Client: The target is a metalloendopeptidase from Anthoathecata: MRKLVLLLTIVASAITWKKEMENPNMYQGDIQLTPDEEERLKNKMSPFGSIKDKRWTNKIVPYMIDNTIDAGTRQAINDAIADYHTYTCLRFVPRKSEPNYIRFTKGAGCTSPVGMSGGVNVVSLGENCGDKGTALHEIGHSIGLYHEQSRPDRGKYIKIHYNNIDPKYGTAFAFDIANDIDSLGTEYDYRSAMHYSSEAFAKPGLQTITTVDPKNMKYIENFNQIIGFSVIDVQQIRKMYNCPGGPLPNNCIDKEKTQDCEYWKKTGLCNTNKPFMYFRCRKTCDVC

The starting design is a 63-residue minibinder: MDDDLIEITALLAKIIYNPGEDTDDFWRKALKILKRNSDNPELKEIYKELKKLYRAHKKAKKR

Predicted complex (target, then binder):
């Protein structure tokens, strides 16, 4: 029994924020800048213009999945697209000859441009990027979503611990504020699929993001698992693309038997094994 | 790999914290997932240790 608990602890502690979304050469870890966006950044401007200019035409997103993507990652892409079809008015269609489209490829890390780039949007889903939540996040960039923690008003909600950032990332590059982001009147969303973990860009064992109100900390301790759309994510996308209303997601569920989750909570696992419990027993641990 | 880590964690938690259940299927599934991750040296060591514990579990079960 003691050795099993030790093995459980070791395995759980290996679940960390996804390093493949923390690429030193990418803006804020996973954003591919166009040459024009890079030039704006060199001139100490926000790299992004109006999102209205980057929306996908007629709410149609042509795409292809190239042959470097394995079957598991292909399934993750298809599952993410199904969520976009369920909760938004965007329609992802197999590309024929459209000049603007998404190309999914196995590149280095998890990366995407933001918005319709004016040609091919290369969405890289490399090693350890092949889960549905990561695919949904990178598609979110391609359709025009920025990181939630890069909002101009973020300082009311979160604190960035600059001394805890691993030196290889650079302070301004990792946590730059996109001052021309328009969040379309949505609340700051700790639960957003576009919000990075409290461990993002951190030196080992440290946190770079904490919440101003400590009761919200639990929402950003997501350890390596992008859950899926929040309600606010869907509202933001619907506003961006002028969608009609529709169903809302509910990711506040237990993925294990309720009896098991309740037993594990009673033994203290909501506090001592957060990586597992915050993913599989979210409702029971009250982390959504 | 992190999906595999989450599944192994779930299986280990079911073995440890579900008293009175037959857990053999959870043991076998965890070992299978760990074995297919043997390129990771840390998970390879975890596989070896869990396999030892499973053998002891099977012996204790026959008593």
């Amino acid at each position: 029994m003691r050795k099993l608990v030790l093995l459980l602890t070791i395995v759980a502690s290996a679940i960390t924020w996804k390093k493949e979304m923390e690429n030193p050469n990418m803006y804020q870890g996973d954003i591919q800048l166009t040459p024009d966006e890079e030039e704006r950044l060199k001139n100490k401007m926000s790299p992004f213009g109006s999102i209205k200019d980057k929306r996908w035409t007629n709410k149609i997103v042509p795409y292809m999945i190239d042959n470097t993507i394995d079957a598991g990652t292909r399934q993750a892409i298809n599952d993410a697209i199904a969520d976009y079809h369920t909760y938004t008015c965007l329609r992802f269609v197999p590309r024929k000859s459209e000049p603007n489209y998404i190309r999914f490829t196995k590149g280095a890390g998890c990366t995407s441009p933001v918005g319709m780039s004016g040609g091919v949007n290369v969405v890289s889903l490399g090693e350890n990027c092949g889960d549905k939540g990561t695919a949904l996040h990178e598609i979110g960039h391609s359709i025009g979503l920025y990181h939630e923690q890069s909002r101009p008003d973020r300082g009311k909600y979160i604190k960035i611990h600059y001394n805890n950032i691993d030196p290889k990332y650079g302070t301004a590059f990792a946590f730059d504020i996109a001052n021309d982001i328009d969040s379309l009147g949505t609340e700051y969303d700790y639960r957003s699929a576009m919000h990075y973990s409290s461990e993002a860009f951190a030196k080992p064992g440290l946190q770079t993001i904490t919440t101003v109100d400590p009761k919200n900390m639990k929402y950003i301790e997501n350890f390596n698992q992008i859950i899926g759309f929040s309600v606010i994510d869907v509202q933001q996308i619907r506003k961006m693309y002028n969608c009609p209303g529709g169903p809302l997601p509910n990711n506040c569920i237990d993925k294990e038997k309720t009896q098991d989750c309740e037993y594990w909570k009673k033994t203290g696992l909501c506090n001592t094994n957060k990586p597992f419990m915050y993913f599989r027993c979210r409702k029971t641990c009250d982390v959504c | 790999m992190d999906d595999d880590l989450i599944e192994i964690t779930a299986l280990l938690a079911k073995i440890i914290y579900n008293p009175g259940e037959d857990t053999d299927d959870f043991w076998r599934k965890a070992l299978k997932i760990l074995k297919r991750n043997s390129d990771n040296p840390e998970l390879k060591e975890i596989y070896k240790e869990l396999k030892k514990l499973y053998r002891a579990h099977k012996k204790a079960k026959k008593r």

How does it sit?

Consultant: Its first helix lies between the target's N-terminal helix and a patch around target W264 and F276. Its third helix also meets that N-terminal helix, around target L7. All structures and effects here are computed, by comparing predicted interfaces, rather than measured. Each trial changes the parent sequence, meaning the best design so far.

Client: In what direction, if any, would L50V with L53M move binding?

Consultant: Downward, by prediction. In the third helix, binder L50 rests on target L7, and binder L53 on target K3 and L4. The variant has no reliable pose, so a need for leucine's shape is only an inference.

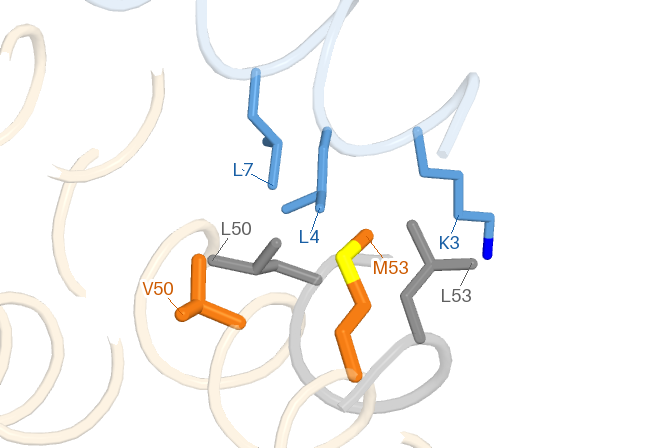
L50V and L53M near target K3, L4 and L7, with old side chains gray, new ones orange and target residues blue. Dashes in these pictures mark polar contacts in a single prediction; the text follows the consensus of the predictions, so the two can differ.

Client: Do A10G and L12K reduce affinity?

Consultant: Yes, predicted affinity decreases. These first-helix positions originally cover target F276, L7 and L8, and the variant's placement is uncertain. Glycine may loosen the helix, while lysine would bring charge against leucines.

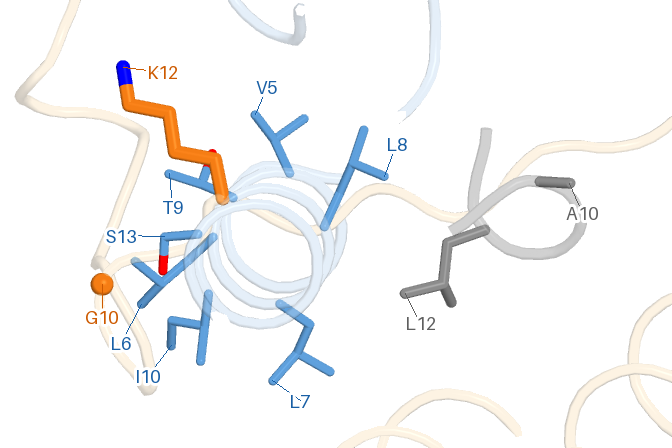
A10G and L12K laid onto the earlier pose, near target L7 and L8.

Client: Is I6N with A13E an improvement?

Consultant: No, it's a predicted step backward, without a dependable pose. Binder I6 originally meets target I15, Q225, F279 and R280, and binder A13 meets target W264 and F276. Losing a hydrophobic side chain or burying an acid could each be costly.

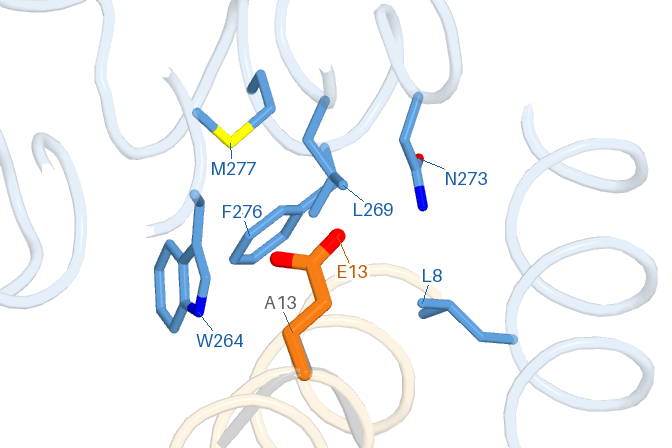
A13E laid onto the earlier pose, near target W264 and F276.

Client: Might D2N with A13L bind more poorly?

Consultant: No; it is expected to bind better. Binder position 2 loses its hydrogen bond to target N224. The leucine keeps alanine's aromatic neighbours and also reaches target L8 and L269, suggesting a better-filled pocket, though neither change is tested alone. Both enter the parent sequence.

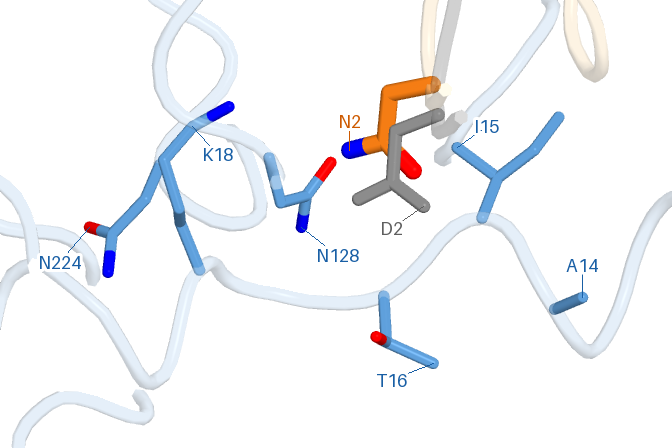
D2N near target T16, N128 and N224.

Client: Is binding lower or higher after L13K and N18R?

Consultant: Lower, in the model. The lysine hydrogen-bonds to target N273 but loses target L269 and puts charge in a largely nonpolar pocket. In the binder's loop, arginine turns a glancing contact with target D260 into a salt bridge, but approaches the like-charged target K257.

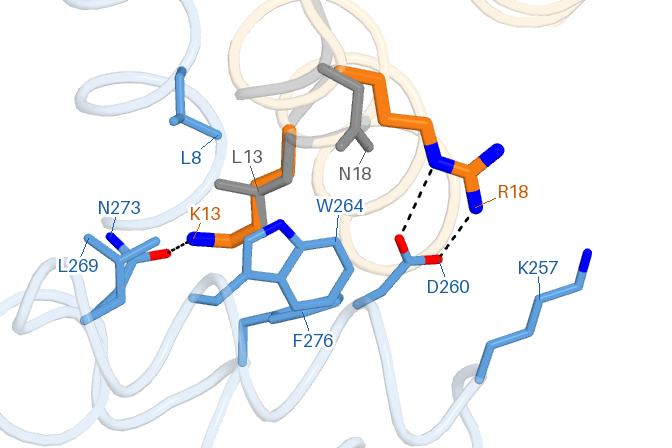
L13K and N18R near target K257, D260 and N273.

Client: Tell me whether T9V with L13K leaves binding better or worse.

Consultant: Far worse, as predicted. Binder T9 and L13 both lean on target F276 in the parent sequence, and the variant cannot be placed reliably. Lysine at 13 appears in both of these last two losses, making buried charge a suspect.

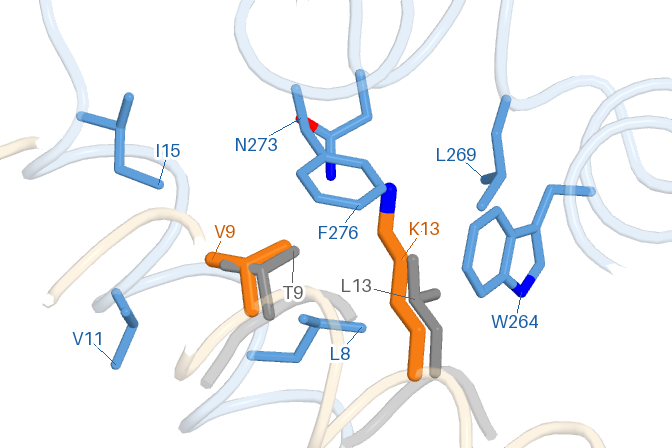
T9V and L13K near target L8, W264 and F276.

Client: Which way, if any, would E42I with I46V move binding?

Consultant: Upward, by prediction, so both are kept. In the third helix, binder position 42 goes from no steady contact to grazing target I10, while 46 keeps target L7 and V11 but loses I10. These contacts don't explain the gain.

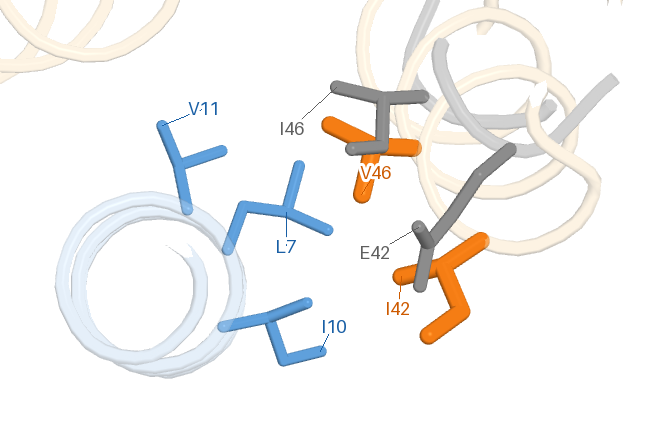
E42I and I46V near target L7, I10 and V11.

Client: Do I6T and K14E reduce affinity?

Consultant: Yes, modelled affinity falls sharply. Threonine keeps target F276 and F279 but loses I15 and R280. Binder K14 pairs with target E256 and lies against W264; glutamate gives up both and sits near the target's acidic D260. Reduced packing and repulsion may both contribute.

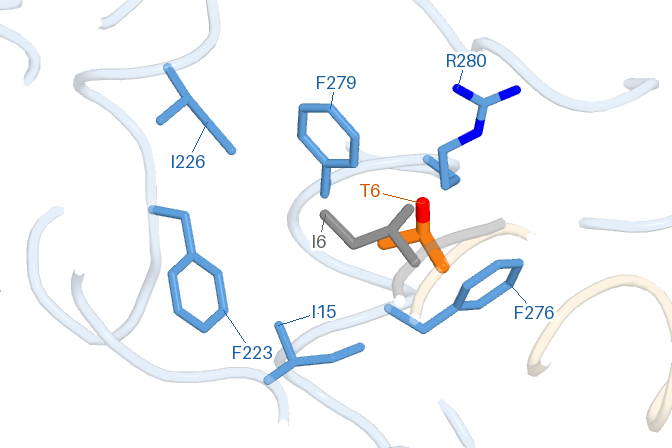
I6T near target I15, F276, F279 and R280.

Client: Does A10S with L13Q improve on the parent sequence?

Consultant: Yes, a predicted improvement, and both carry forward. Serine stays against target F276 and adds a hydrogen bond to target E256. Glutamine retains leucine's packing and bonds to target N273, apparently satisfying the pocket's polar spot without charge. Binder N18 also gains hydrogen bonds to target D260 and W264.

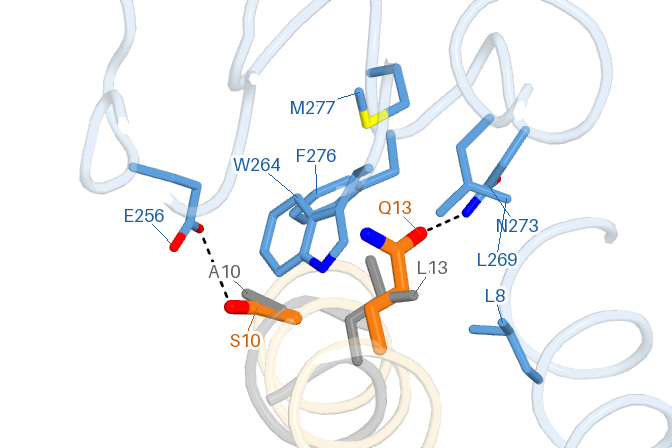
A10S and L13Q near target E256, N273 and F276.

Client: Might Q13W with Y17F be expected to bind more poorly?

Consultant: Yes, much poorer binding is expected. Tryptophan occupies the same pocket without the bond to target N273. Phenylalanine, ending the first helix, loses target T267 and L269 and a backbone hydrogen bond to Y263. Binder N18's bonds also vanish, suggesting a disrupted polar network.

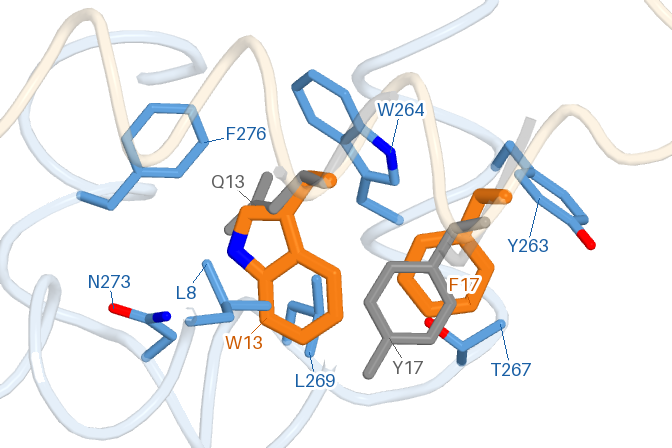
Q13W and Y17F near target Y263, W264, T267 and N273.

Client: Is binding lower or higher after M1W, N2T and N18M?

Consultant: Lower, in the prediction. Tryptophan bonds to target N128, which methionine only brushes. But binder position 2 loses hydrogen bonds to target T16 and N128, and 18 trades its bonds to target D260 and W264 for packing. Those losses may outweigh the gain.

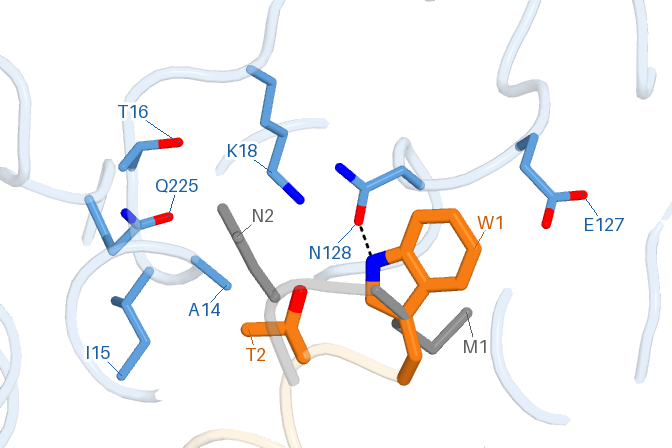
M1W and N2T near target T16, K18 and N128.

Client: Tell me whether N2T, L5G and T9Y leave binding better or worse.

Consultant: Far worse, the model says. Binder position 2 again loses its bonds, and glycine removes leucine's packing on target A14 and I15. Tyrosine touches more of the target than threonine does, but binder I6 loses target F276 and binder Q13 loses target L8, so its bulk may displace neighbours.

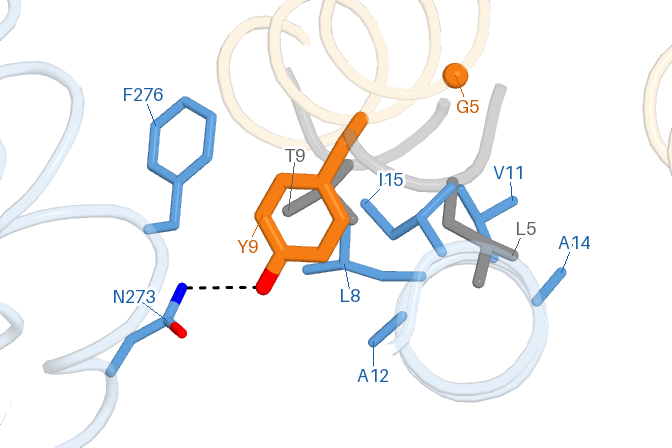
L5G and T9Y near target V11, A14, I15 and F276.

Client: In what direction would I16V with I42W move binding?

Consultant: Downward, as computed. Tryptophan settles on target I10 and A14, where isoleucine makes little contact, but binder V46 loses target V11. The shorter valine at binder 16 keeps target M1, L4 and V5 but misses L8, possibly leaving a gap.

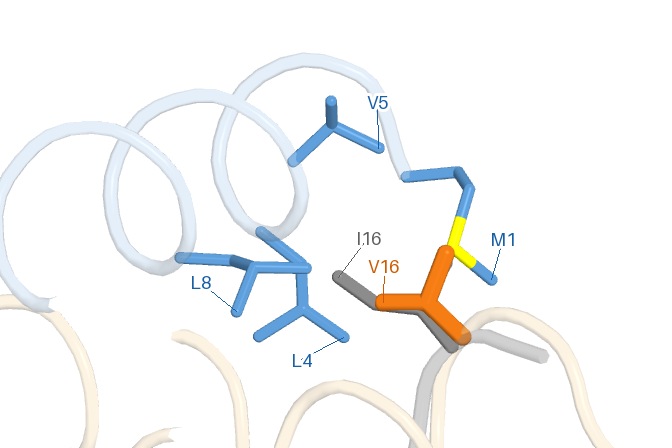
I16V near target M1, L4, V5 and L8.

Client: Do L5K, T9V and F26Y reduce affinity?

Consultant: No, predicted affinity increases, and all three join the parent sequence. Lysine keeps leucine's contacts with target A14 and I15 and bonds to A14's backbone. Valine adds target V11 and A12 to threonine's partners, L8 and F276, plausibly suiting this nonpolar surface. Binder position 26, in the second helix, has no steady target contact either way.

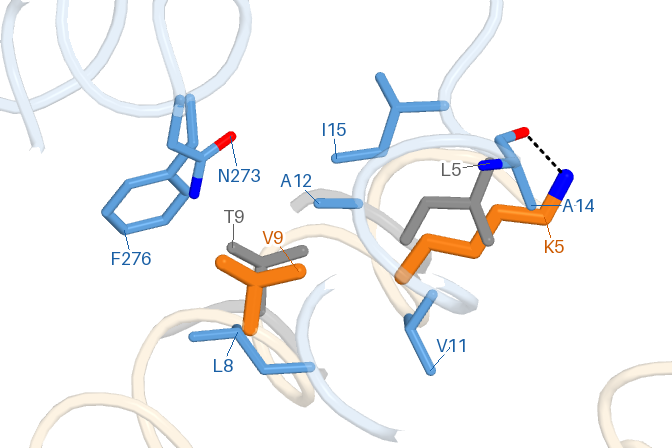
L5K and T9V near target V11, A12, A14 and I15.

Client: Is Q13N with I42S an improvement?

Consultant: No, a step backward is predicted. Asparagine, one carbon shorter, keeps only target W264 and loses the bond to N273, so reach seems important. Serine gives up isoleucine's faint touch on target I10.

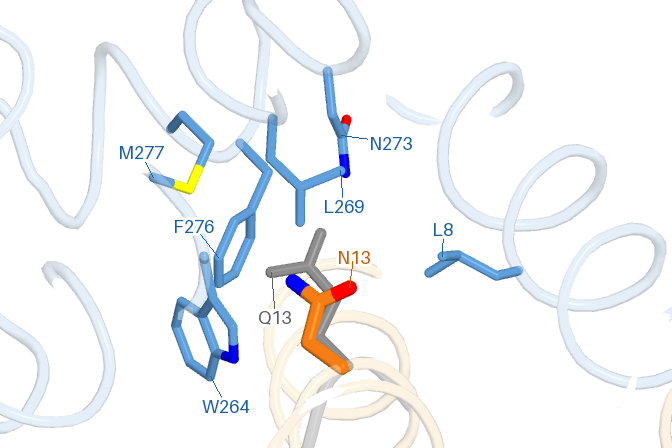
Q13N near target W264, N273 and F276.

Client: Might M1S, V9T and N18G weaken binding?

Consultant: Yes, poorer binding is expected. Serine shifts from target N128 to G72, and threonine swaps packing on target V11 for a bond to its backbone. Glycine loses the bonds to target D260 and W264, and binder K5 loses its bond to target A14. The blame cannot be assigned to one change.

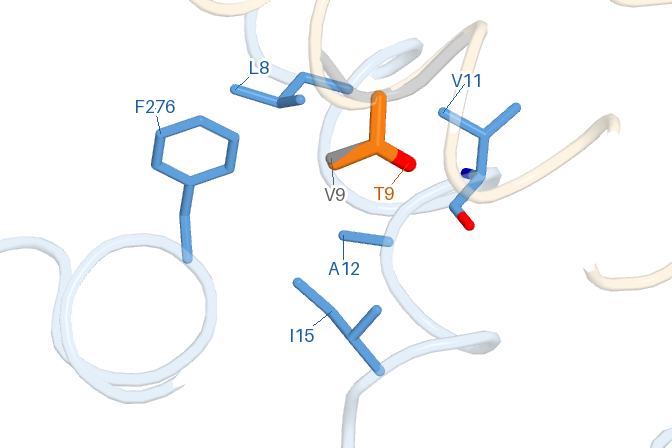
V9T near target L8, V11 and F276, with the old binder laid onto the new pose.

Client: Which design is best overall?

Consultant: The one carrying D2N, L5K, T9V, A10S, A13Q, F26Y, E42I and I46V, predicted to bind far better than the start, with a confidently modelled interface: MNDDKIEIVSLLQKIIYNPGEDTDDYWRKALKILKRNSDNPILKEVYKELKKLYRAHKKAKKR

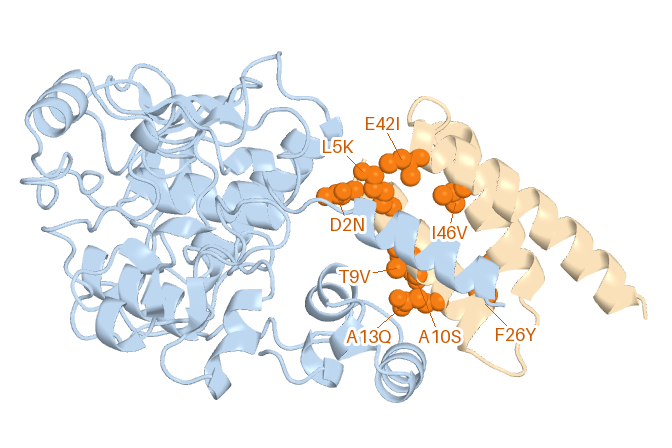
The final complex, with the target pale blue, the binder pale orange and side chains that differ from the start as orange spheres.

Client: What does this target want from a binder?

Consultant: The changes come in groups, so individual preferences are inferred. The predictions favor a hydrophobic first-helix face, with binder I6, V9 and I16 covering the target's N-terminal helix, F276 and F279, supported by binder V46, L50 and L53. Binder position 13 suits a long, uncharged side chain, especially glutamine, which packs while reaching target N273.

Around that core, they favor binder N2, K5, S10 and N18 for hydrogen bonds, with binder K14 and Y17 against target W264. They disfavor charge or tryptophan at binder 13, tyrosine at 9, acid at 14, shorter side chains at 6 and 16, and glycine at interface positions.